Refining a minibinder against a tetratricopeptide repeat protein

The binder covers a row of neighboring helices on a tetratricopeptide repeat protein from Actinomycetes. Toward the target's N-terminus, this surface is largely nonpolar, with small alanines set among bulkier side chains. Farther along, threonines, asparagines and serines surround a methionine, and charged residues line the edges.

Target sequence: MGRFDDAITALQDASHIYQETGDQHSEGTALTNLGSALQQIERFDDAITAHYNAARIFQETGDQHGEAMTLTNLGGALQQIERFDDAITALQDATRIFQEAGDQHGEGTALTNLGSALQQIERFDDAITALQDATRIFQETGDQHSKAIAMGRLKAAQDVQRSTVQP

Starting minibinder of 70 residues: RERERDEKKKKKKKKAREYLKAMLEALLEIRRLRNSNADDDDDDFDDVNDAFIERSLRELAEQIEKSSQQ

In silico complex, binder last:
């Protein structure tokens, strides 16, 4: 526990120094890792703030890979505090950016998490579509582990839809 | 005046080195703690987060190497 606090302090100090020196790439990197460390100790609101700031910086500097990865982490943090509509927005943006960059693993991962968020707000058809797309991507890449996760969540979404919408 | 400028440059270099070292130690600790907790059910979010940590470590190592060649 004390080691996480030390890491958070170092990342906060780093982000301030990079902001002062105008090193935007390093600032975004420090903020994304800060957000992830804050999530580990369940400081989700602080994590979300760090991730939003990092994503904005990566967008401004044109770092598509950093932006998409940060938005995926942001989606995770938003889901933890049940801000599902905001999580969906972040994950849709991450999916689009990963697709534009040709990063199939990132795209499939963002789609898998998007499907979970859509299921939470009972958008079952949209969730099933996202999870089917993730499954297809992981089949194409040969990633059997991620495919199994996507397929399991697909089945769960289908089962919940049946039990929720049927009288 | 010349002395003041030299001391300001020295102080900035020392602060930059301390910062890079602190960042490296922080990222290595986060990676170590995540590896010891590898049986979480949120693997997909963790995969992207793990990838970002590795990218960050790679970029930091490059910064350290370049600064040592000056």
């Amino acid at each position: 526990m004390g080691r996480f606090d030390d890491a958070i302090t170092a990342l906060q100090d780093a982000s301030h120094i990079y902001q002062e020196t105008g090193d935007q790439h390093s600032e975004g990197t420090a903020l994304t890792n800060l957000g992830s460390a804050l999530q580990q100790i369940e400081r989700f609101d602080d994590a979300i703030t760090a991730h939003y700031n990092a994503a904005r910086i990566f967008q401004e500097t044109g770092d598509q890979h950093g932006e998409a990865m940060t938005l995926t982490n942001l989606g995770g943090a938003l889901q933890q505090i049940e801000r599902f509509d905001d999580a969906i927005t972040a994950l849709q943006d991450a999916t689009r950016i990963f697709q534009e960059a040709g990063d199939q693993h990132g795209e499939g991962t963002a789609l898998t998490n998007l499907g979970s968020a859509l299921q939470q707000i009972e958008r079952f058809d949209d969730a099933i579509t996202a999870l089917q797309d993730a499954t297809r991507i992981f089949q194409e890449t040969g990633d059997q582990h991620s495919k199994a996760i996507a397929m399991g969540r697909l089945k769960a979404a289908q089962d919940v839809q049946r039990s929720t919408v049927q009288p | 005046r010349e002395r003041e400028r030299d001391e300001k440059k020295k102080k900035k270099k020392k602060k930059a080195r301390e910062y890079l070292k602190a960042m490296l130690e922080a990222l290595l600790e986060i990676r170590r703690l995540r590896n010891s907790n590898a049986d979480d059910d949120d693997d997909d979010f963790d995969d992207v987060n793990d990838a970002f940590i590795e990218r960050s470590l790679r970029e930091l190592a490059e910064q350290i190497e370049k600064s040592s060649q000056q």

Every structure here is computer-generated, and every effect on binding is predicted from those structures rather than measured.

The binder's first helix lies along the nonpolar patch, with Tyr19 against target Ala14 and Ile17, Met23 against target Leu11 and Ala30, and Ala26 against target Ala7. Its second helix sets Phe52 among target Thr29, Thr32, Asn33, Phe58 and Met69, flanked by hydrogen bonds and a salt bridge. Each round makes two mutations in the current lead, the best binder so far, so an outcome belongs to the pair and its explanation is an inference.

Round 1 introduces Y19F and A22R, and predicted affinity increases greatly. In the binder's first helix, Phe19 keeps the tyrosine's contacts with target Ala14 and Ile17 and adds target Tyr18. Ala22 only grazed target Ala10, whereas Arg22 rests on it and forms a salt bridge with target Asp13. Arginine plausibly suits this spot because its long stem covers nonpolar surface while its tip reaches the acid. Both mutations are carried forward.

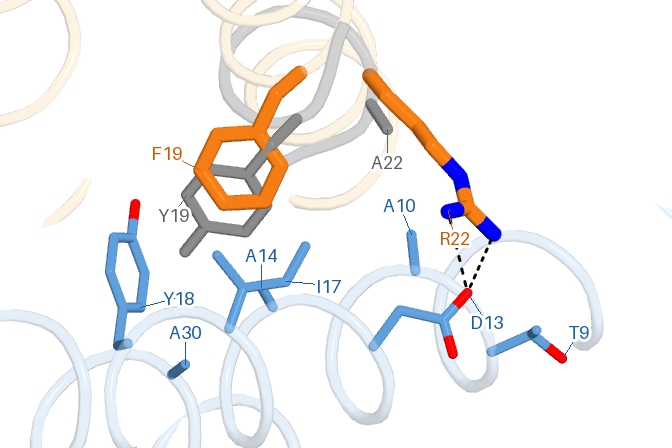
Y19F and A22R beside target Ala10, Asp13, Ala14, Ile17 and Tyr18, with old side chains in gray, new ones in orange and target residues in blue. These views use one predicted model apiece and draw its polar contacts as dashes; the text goes by what most predictions agree on, which may be fewer bonds.

Round 2 tries A26G and D47R, a pair disfavored by the calculation. On the second helix, binder Asp47 hardly reached the target, while Arg47 makes a salt bridge with target Asp143 and a hydrogen bond to target Ser146. Binder Gly26, however, lacks the methyl group that sat against target Ala7. That loss, along with glycine's tendency to loosen helices, may outweigh the polar gains.

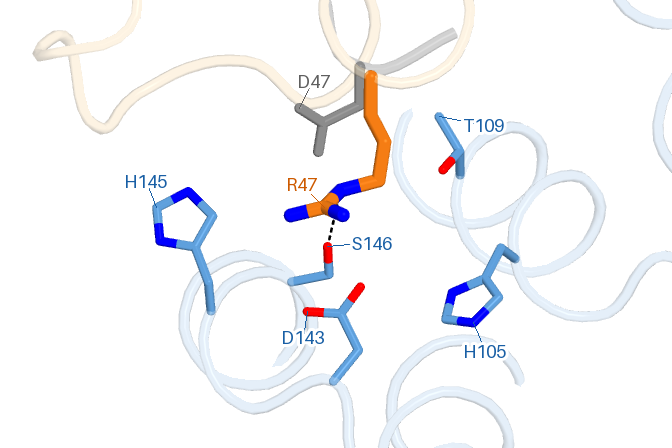
D47R near target His105, Asp143 and Ser146.

With F19W and R55Y in round 3, the binder is predicted to bind far more weakly. No reliable bound structure emerges, so only the old contacts offer clues. Tyrosine cannot reproduce the salt bridge from binder Arg55 to target Asp63, and tryptophan may be too bulky where binder Phe19 meets target Ala14, Ile17 and Tyr18.

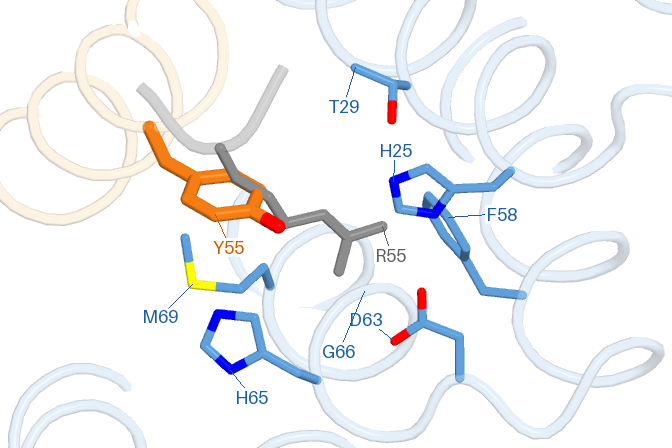
R55Y with target Phe58, Asp63 and Met69.

Round 4 combines E29D with F45I, and predicted affinity decreases. Binder Glu29 lay against target Arg3, Phe4 and Ala7, but aspartate, one carbon shorter, holds no lasting contact. Binder Ile30 also loses target Leu11. On the second helix, Ile45 retains the phenylalanine's contacts with target Gly76 and Asn113, so the visible losses lie along the first helix.

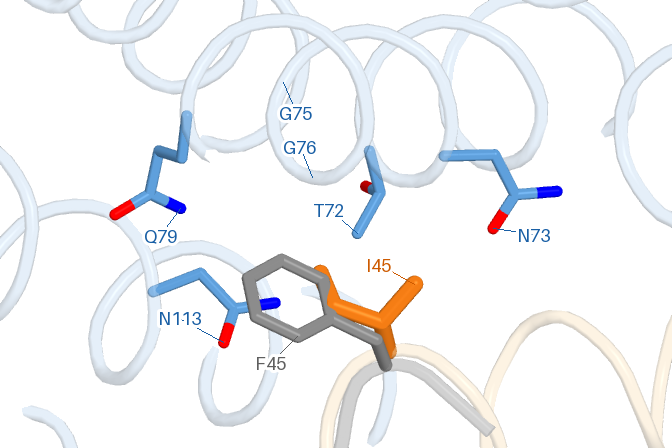
F45I facing target Gly76, Gln79 and Asn113.

In round 5, E29I and V48E are expected to reduce affinity sharply. The variant cannot be placed on the target with confidence. In the current lead, Val48 nestles against target Met69, Thr72 and Thr109, and Glu29 lies beside target Arg3. The pair adds a charge at a packed site and removes one near an opposite charge, either of which could be costly in this design.

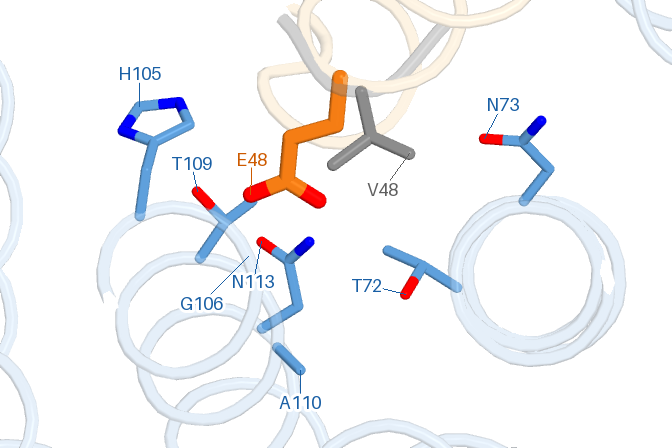
V48E, overlaid on the current lead's pose, near target Thr72, Asn73 and Thr109.

Round 6 pairs A26G with I30L, giving a binder predicted to bind more weakly. Binder Gly26 again only skims target Ala7. One helical turn away, Leu30 keeps the isoleucine's contact with target Ala37 and adds target Asn33, but gives up target Phe4 and Leu11. The first helix seems to lose some of its hold on the nonpolar patch, even though leucine and isoleucine are the same size.

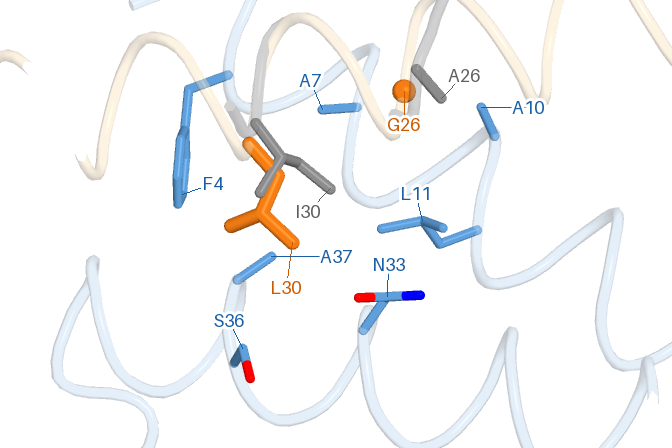
I30L and A26G among target Phe4, Ala7, Leu11, Asn33 and Ala37.

V48T and A51S follow in round 7, and the calculation disfavors them. Binder Thr48 stays against target Met69 and Thr72 but loses the valine's contact with target Thr109. Ser51, like the alanine before it, scarcely meets target Met69. Binder Asn49 gains a backbone hydrogen bond with target Asn73, apparently too little to offset the thinner packing and two hydroxyls with no target partner.

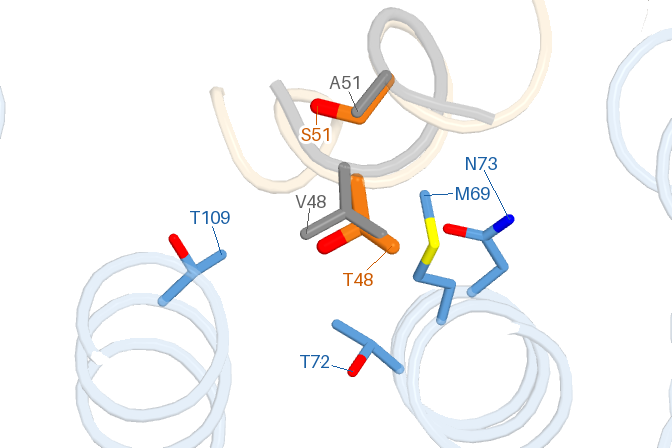
V48T and A51S opposite target Met69, Thr72, Asn73 and Thr109.

Round 8 tests R32Q and R55F, and predicted affinity falls steeply. Replacing binder Arg32 should ease repulsion from target Arg3, yet no dependable complex results. As in round 3, an aromatic ring replaces the binder arginine that pairs with target Asp63 and leans on target Met69. Together, the two rounds suggest that this salt bridge matters.

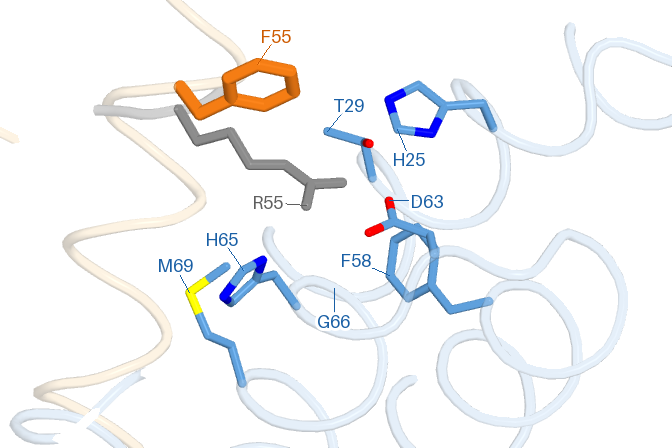
R55F, superimposed on the current lead's pose, beside target Phe58, Asp63 and Met69.

The round 9 mutations, R22D and D47L, are expected to reduce affinity. Binder Asp22 loses the arginine's salt bridge to target Asp13 and most of its contact with target Ala10, and an acid is probably a poor neighbor for another acid. Binder Leu47 remains at the fringe, near target His105, Thr109 and Ser146, and offers little in return.

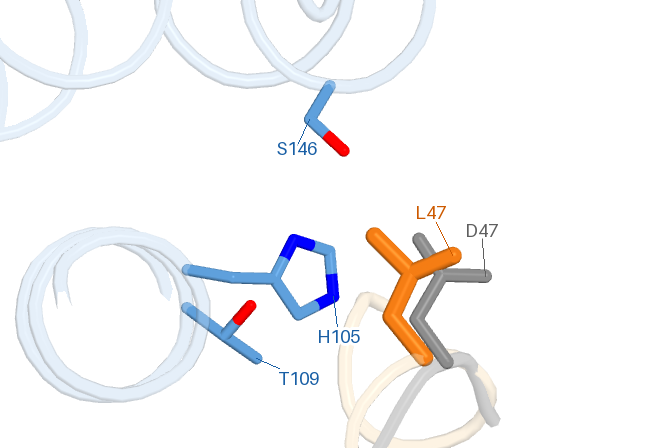
D47L alongside target His105, Thr109 and Ser146.

Round 10 brings F45Y and E59L, which are strongly disfavored by the calculation. The binding arrangement becomes uncertain. Leucine cannot make the hydrogen bond from binder Glu59 to target His25, and tyrosine adds a hydroxyl to a binder ring that sat against target Gly76 and Asn113, where it may lack room or a partner.

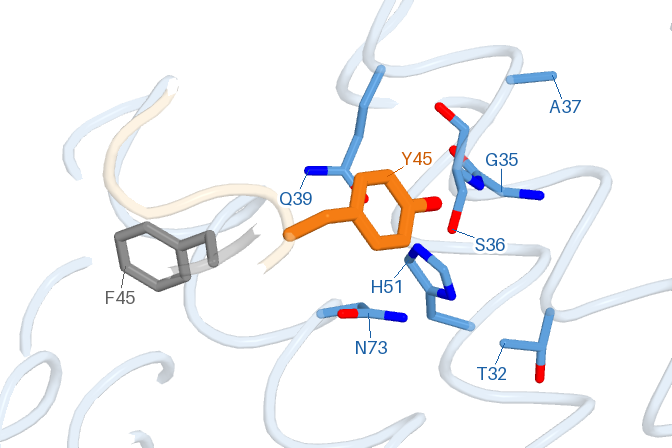
F45Y, laid onto the current lead's pose, with target Ser36, Gln39, His51 and Asn73.

In round 11, F45N and Q63L yield a variant predicted to bind much more weakly. It has no trustworthy placement on the target. Binder Gln63 only brushed target Tyr18 and Ser26, so it had few contacts to lose. Exchanging the binder's Phe45 ring for a small amide probably removes packing against target Gly76 and Asn113, though either mutation could contribute.

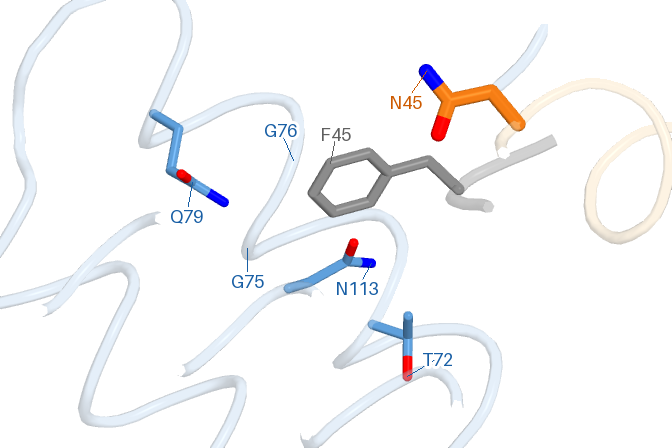
F45N near target Thr72, Gly76 and Asn113.

Round 12 makes V48I and S56Q, and predicted affinity decreases greatly. The binder settles in a different position. Its Ile48 leaves target Met69 and Thr72, keeps target Thr109, and meets target Thr112, Phe138, Ser146 and Ile149. Binder Gln56 retains the serine's hydrogen bond to target Asn33 and adds bonds to target Ser36 and Asn73. The larger side chains may fit poorly in the original arrangement, and new contacts need not make up for leaving it.

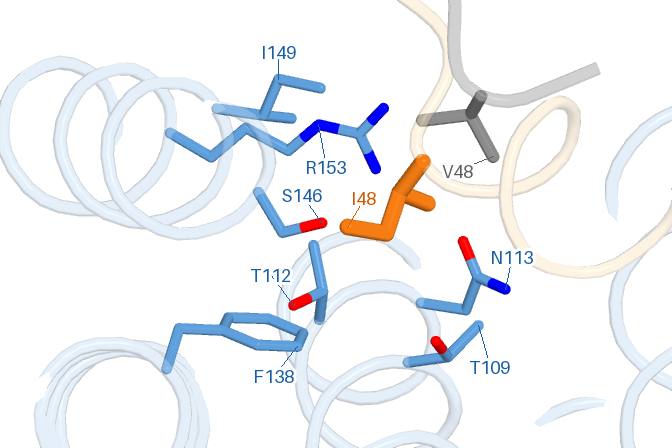
V48I, with the old binder laid onto the new pose, among target Thr109, Thr112, Phe138 and Ile149.

F19L and F45I, in round 13, are expected to reduce affinity severely. The modelling finds no convincing complex. Each binder helix loses an aromatic ring, one facing target Ile17 and Tyr18 and the other target Gly76 and Asn113. Binder Ile45 still allowed a defined complex in round 4, so the trouble may lie with Leu19 or with the combination.

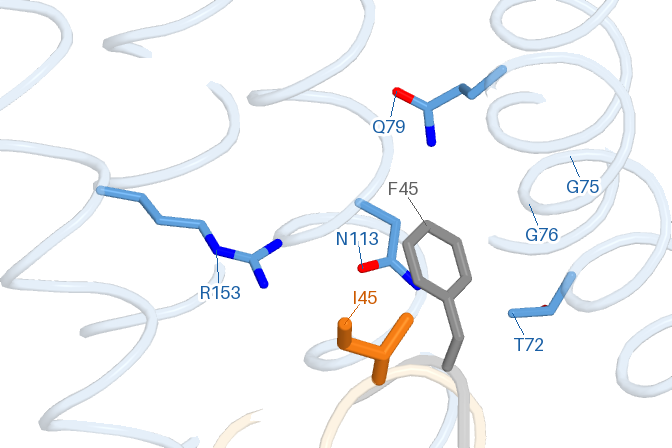
F45I, placed on the current lead's pose, near target Gly76, Gln79 and Asn113.

Round 14 substitutes R22K and S56A, and the calculation heavily disfavors the result. The new contacts cannot be reliably assigned. Alanine removes the hydroxyl through which binder Ser56 bonds to target Asn33. Lysine keeps the positive charge of binder Arg22, but its shorter reach and smaller tip may engage target Asp13 less well.

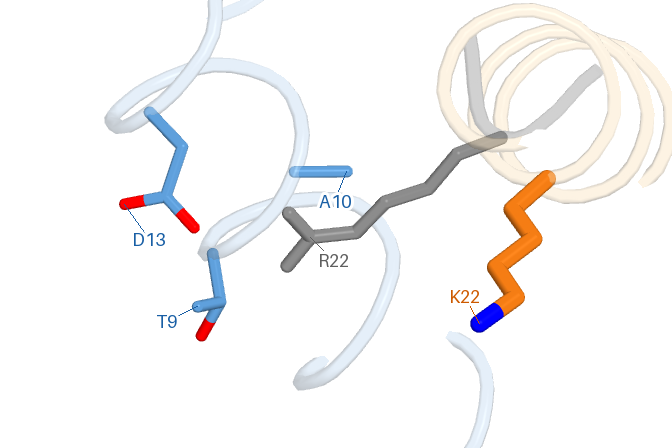
R22K, overlaid on the current lead's pose, with target Thr9, Ala10 and Asp13.

With R22L and E29I in round 15, predicted affinity goes down. Binder Leu22 cannot pair with target Asp13 and makes little contact with target Ala10. Binder Ile29 keeps the glutamate's contact with target Arg3 but loses target Phe4 and Ala7. These branched nonpolar side chains seem to cover less of the patch than the longer charged ones did.

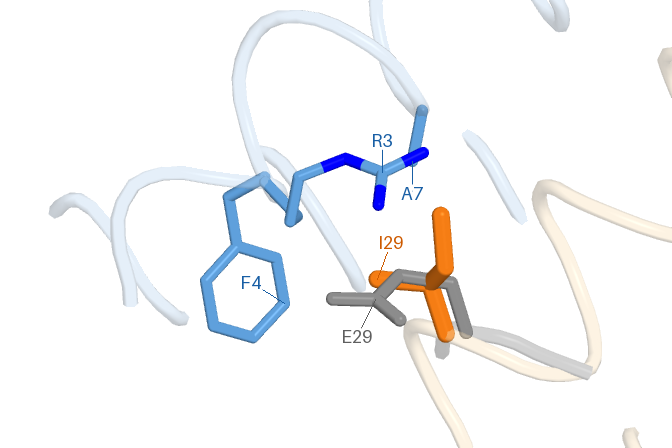
E29I next to target Arg3, Phe4 and Ala7.

Round 16 introduces I53V and S56D, and the binder is predicted to bind far more weakly. No well-defined complex appears. Binder Ile53 was only marginally in touch with target Asn33, while Ser56 donated or accepted a hydrogen bond there. Aspartate may be hard to accommodate in its place. Glutamine, alanine and aspartate at binder position 56 have all accompanied large predicted losses, suggesting a need for a small, neutral, polar side chain.

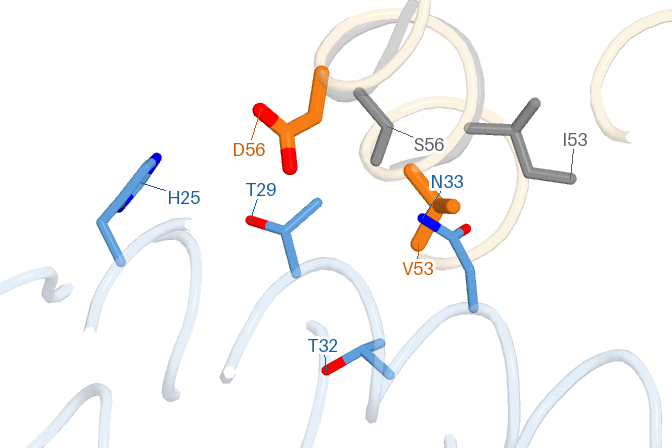
S56D and I53V, superimposed on the current lead's pose, near target Thr29, Thr32 and Asn33.

Round 17 tries F19A and D47G, and predicted affinity increases. Binder Ala19 gives up target Ala14 but still meets target Ile17 and Tyr18. Gly47 forms a backbone hydrogen bond with target His105, which the aspartate only grazed. Binder Lys12 now bonds to the backbone of target Thr21, and binder Lys15 forms a salt bridge with target Glu20, although binder Glu29 and Ile30 lose some packing. The smaller residues may let the helices settle differently. This variant becomes the current lead.

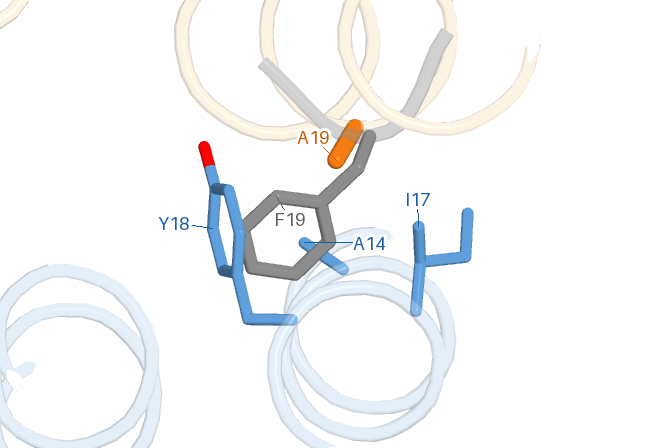
F19A, with the old binder laid onto the new pose, beside target Ala14, Ile17 and Tyr18.

In round 18, N37R and V48E leave predicted affinity about the same. Binder Arg37 gains a hydrogen bond to target Gln40, where asparagine had no stable contact. Binder Glu48 preserves the valine's packing against target Met69, Thr72 and Thr109 and adds a backbone hydrogen bond with target Asn73. Glutamate can therefore fit here, with a different lead and partner mutation than in round 5, though the cost of sheltering its charge may cancel the gains. Neither mutation is kept.

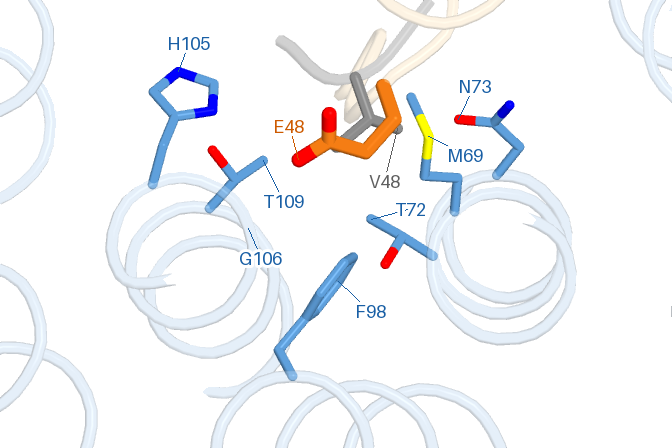
V48E among target Met69, Thr72, Asn73 and Thr109.

Round 19 combines L20Y and R34L, and the variant is predicted to bind more tightly. On the first helix, Leu34 rests against target Gln40, which the arginine hardly touched, perhaps because a compact nonpolar group fits the glutamine's stem better. Binder Tyr20, like the leucine before it, only brushes target Tyr18, so the contacts do not explain any part it plays. Binder Gln63 also gains a hydrogen bond to target Ser26. Both mutations are kept.

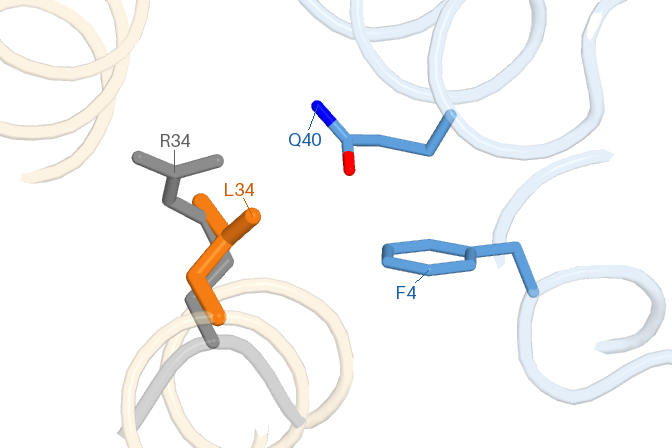
R34L with target Phe4 and Gln40.

The round 19 design is the best overall and is predicted to bind far more tightly than the starting binder. It differs from the start by Y19A, L20Y, A22R, R34L and D47G.

Final sequence: RERERDEKKKKKKKKAREAYKRMLEALLEIRRLLNSNADDDDDDFDGVNDAFIERSLRELAEQIEKSSQQ

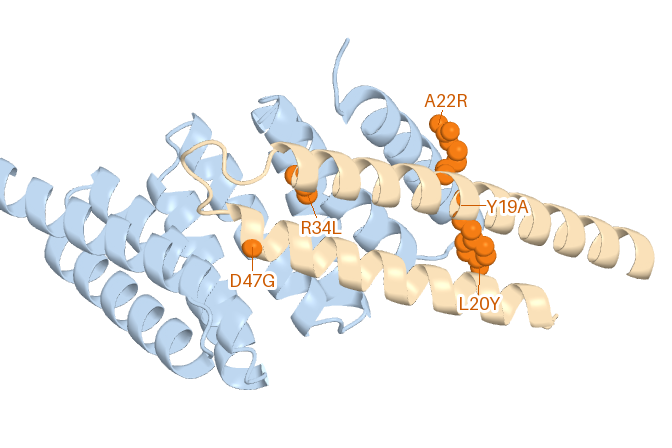
The whole final complex, with the target in pale blue, the binder in pale orange and side chains that differ from the start as orange spheres.

The predictions favor a binder whose first helix lies close against the target's nonpolar patch. Alanines at binder positions 19 and 26 allow that approach, while Met23, Leu27, Ile30, Leu33 and Leu34 supply larger nonpolar surfaces. Long positive side chains suit the acidic edge, with binder Arg22 reaching target Asp13 and binder Lys15 reaching target Glu20.

On the second helix, the favored designs keep the aromatic Phe52 and compact Val48 around target Met69. Polar pairings surround this core: binder Asn49 with target Ser36 and Asn73, Ser56 with target Asn33, Arg55 with target Asp63, Glu59 with target His25, and Gln63 with target Ser26. Binder position 47 needs no side chain in these models.

Because the mutations came in pairs, the cautions are tentative. The calculations disfavor variants that replace binder Arg22 or Ser56, put an aromatic ring at 55, use glycine at 26, or swap Glu29 for aspartate or isoleucine. Variants replacing binder Phe45 are also disfavored, although that ring is not among the final design's steady contacts. Overall, the predictions favor close nonpolar packing with the surrounding salt bridges and hydrogen bonds intact.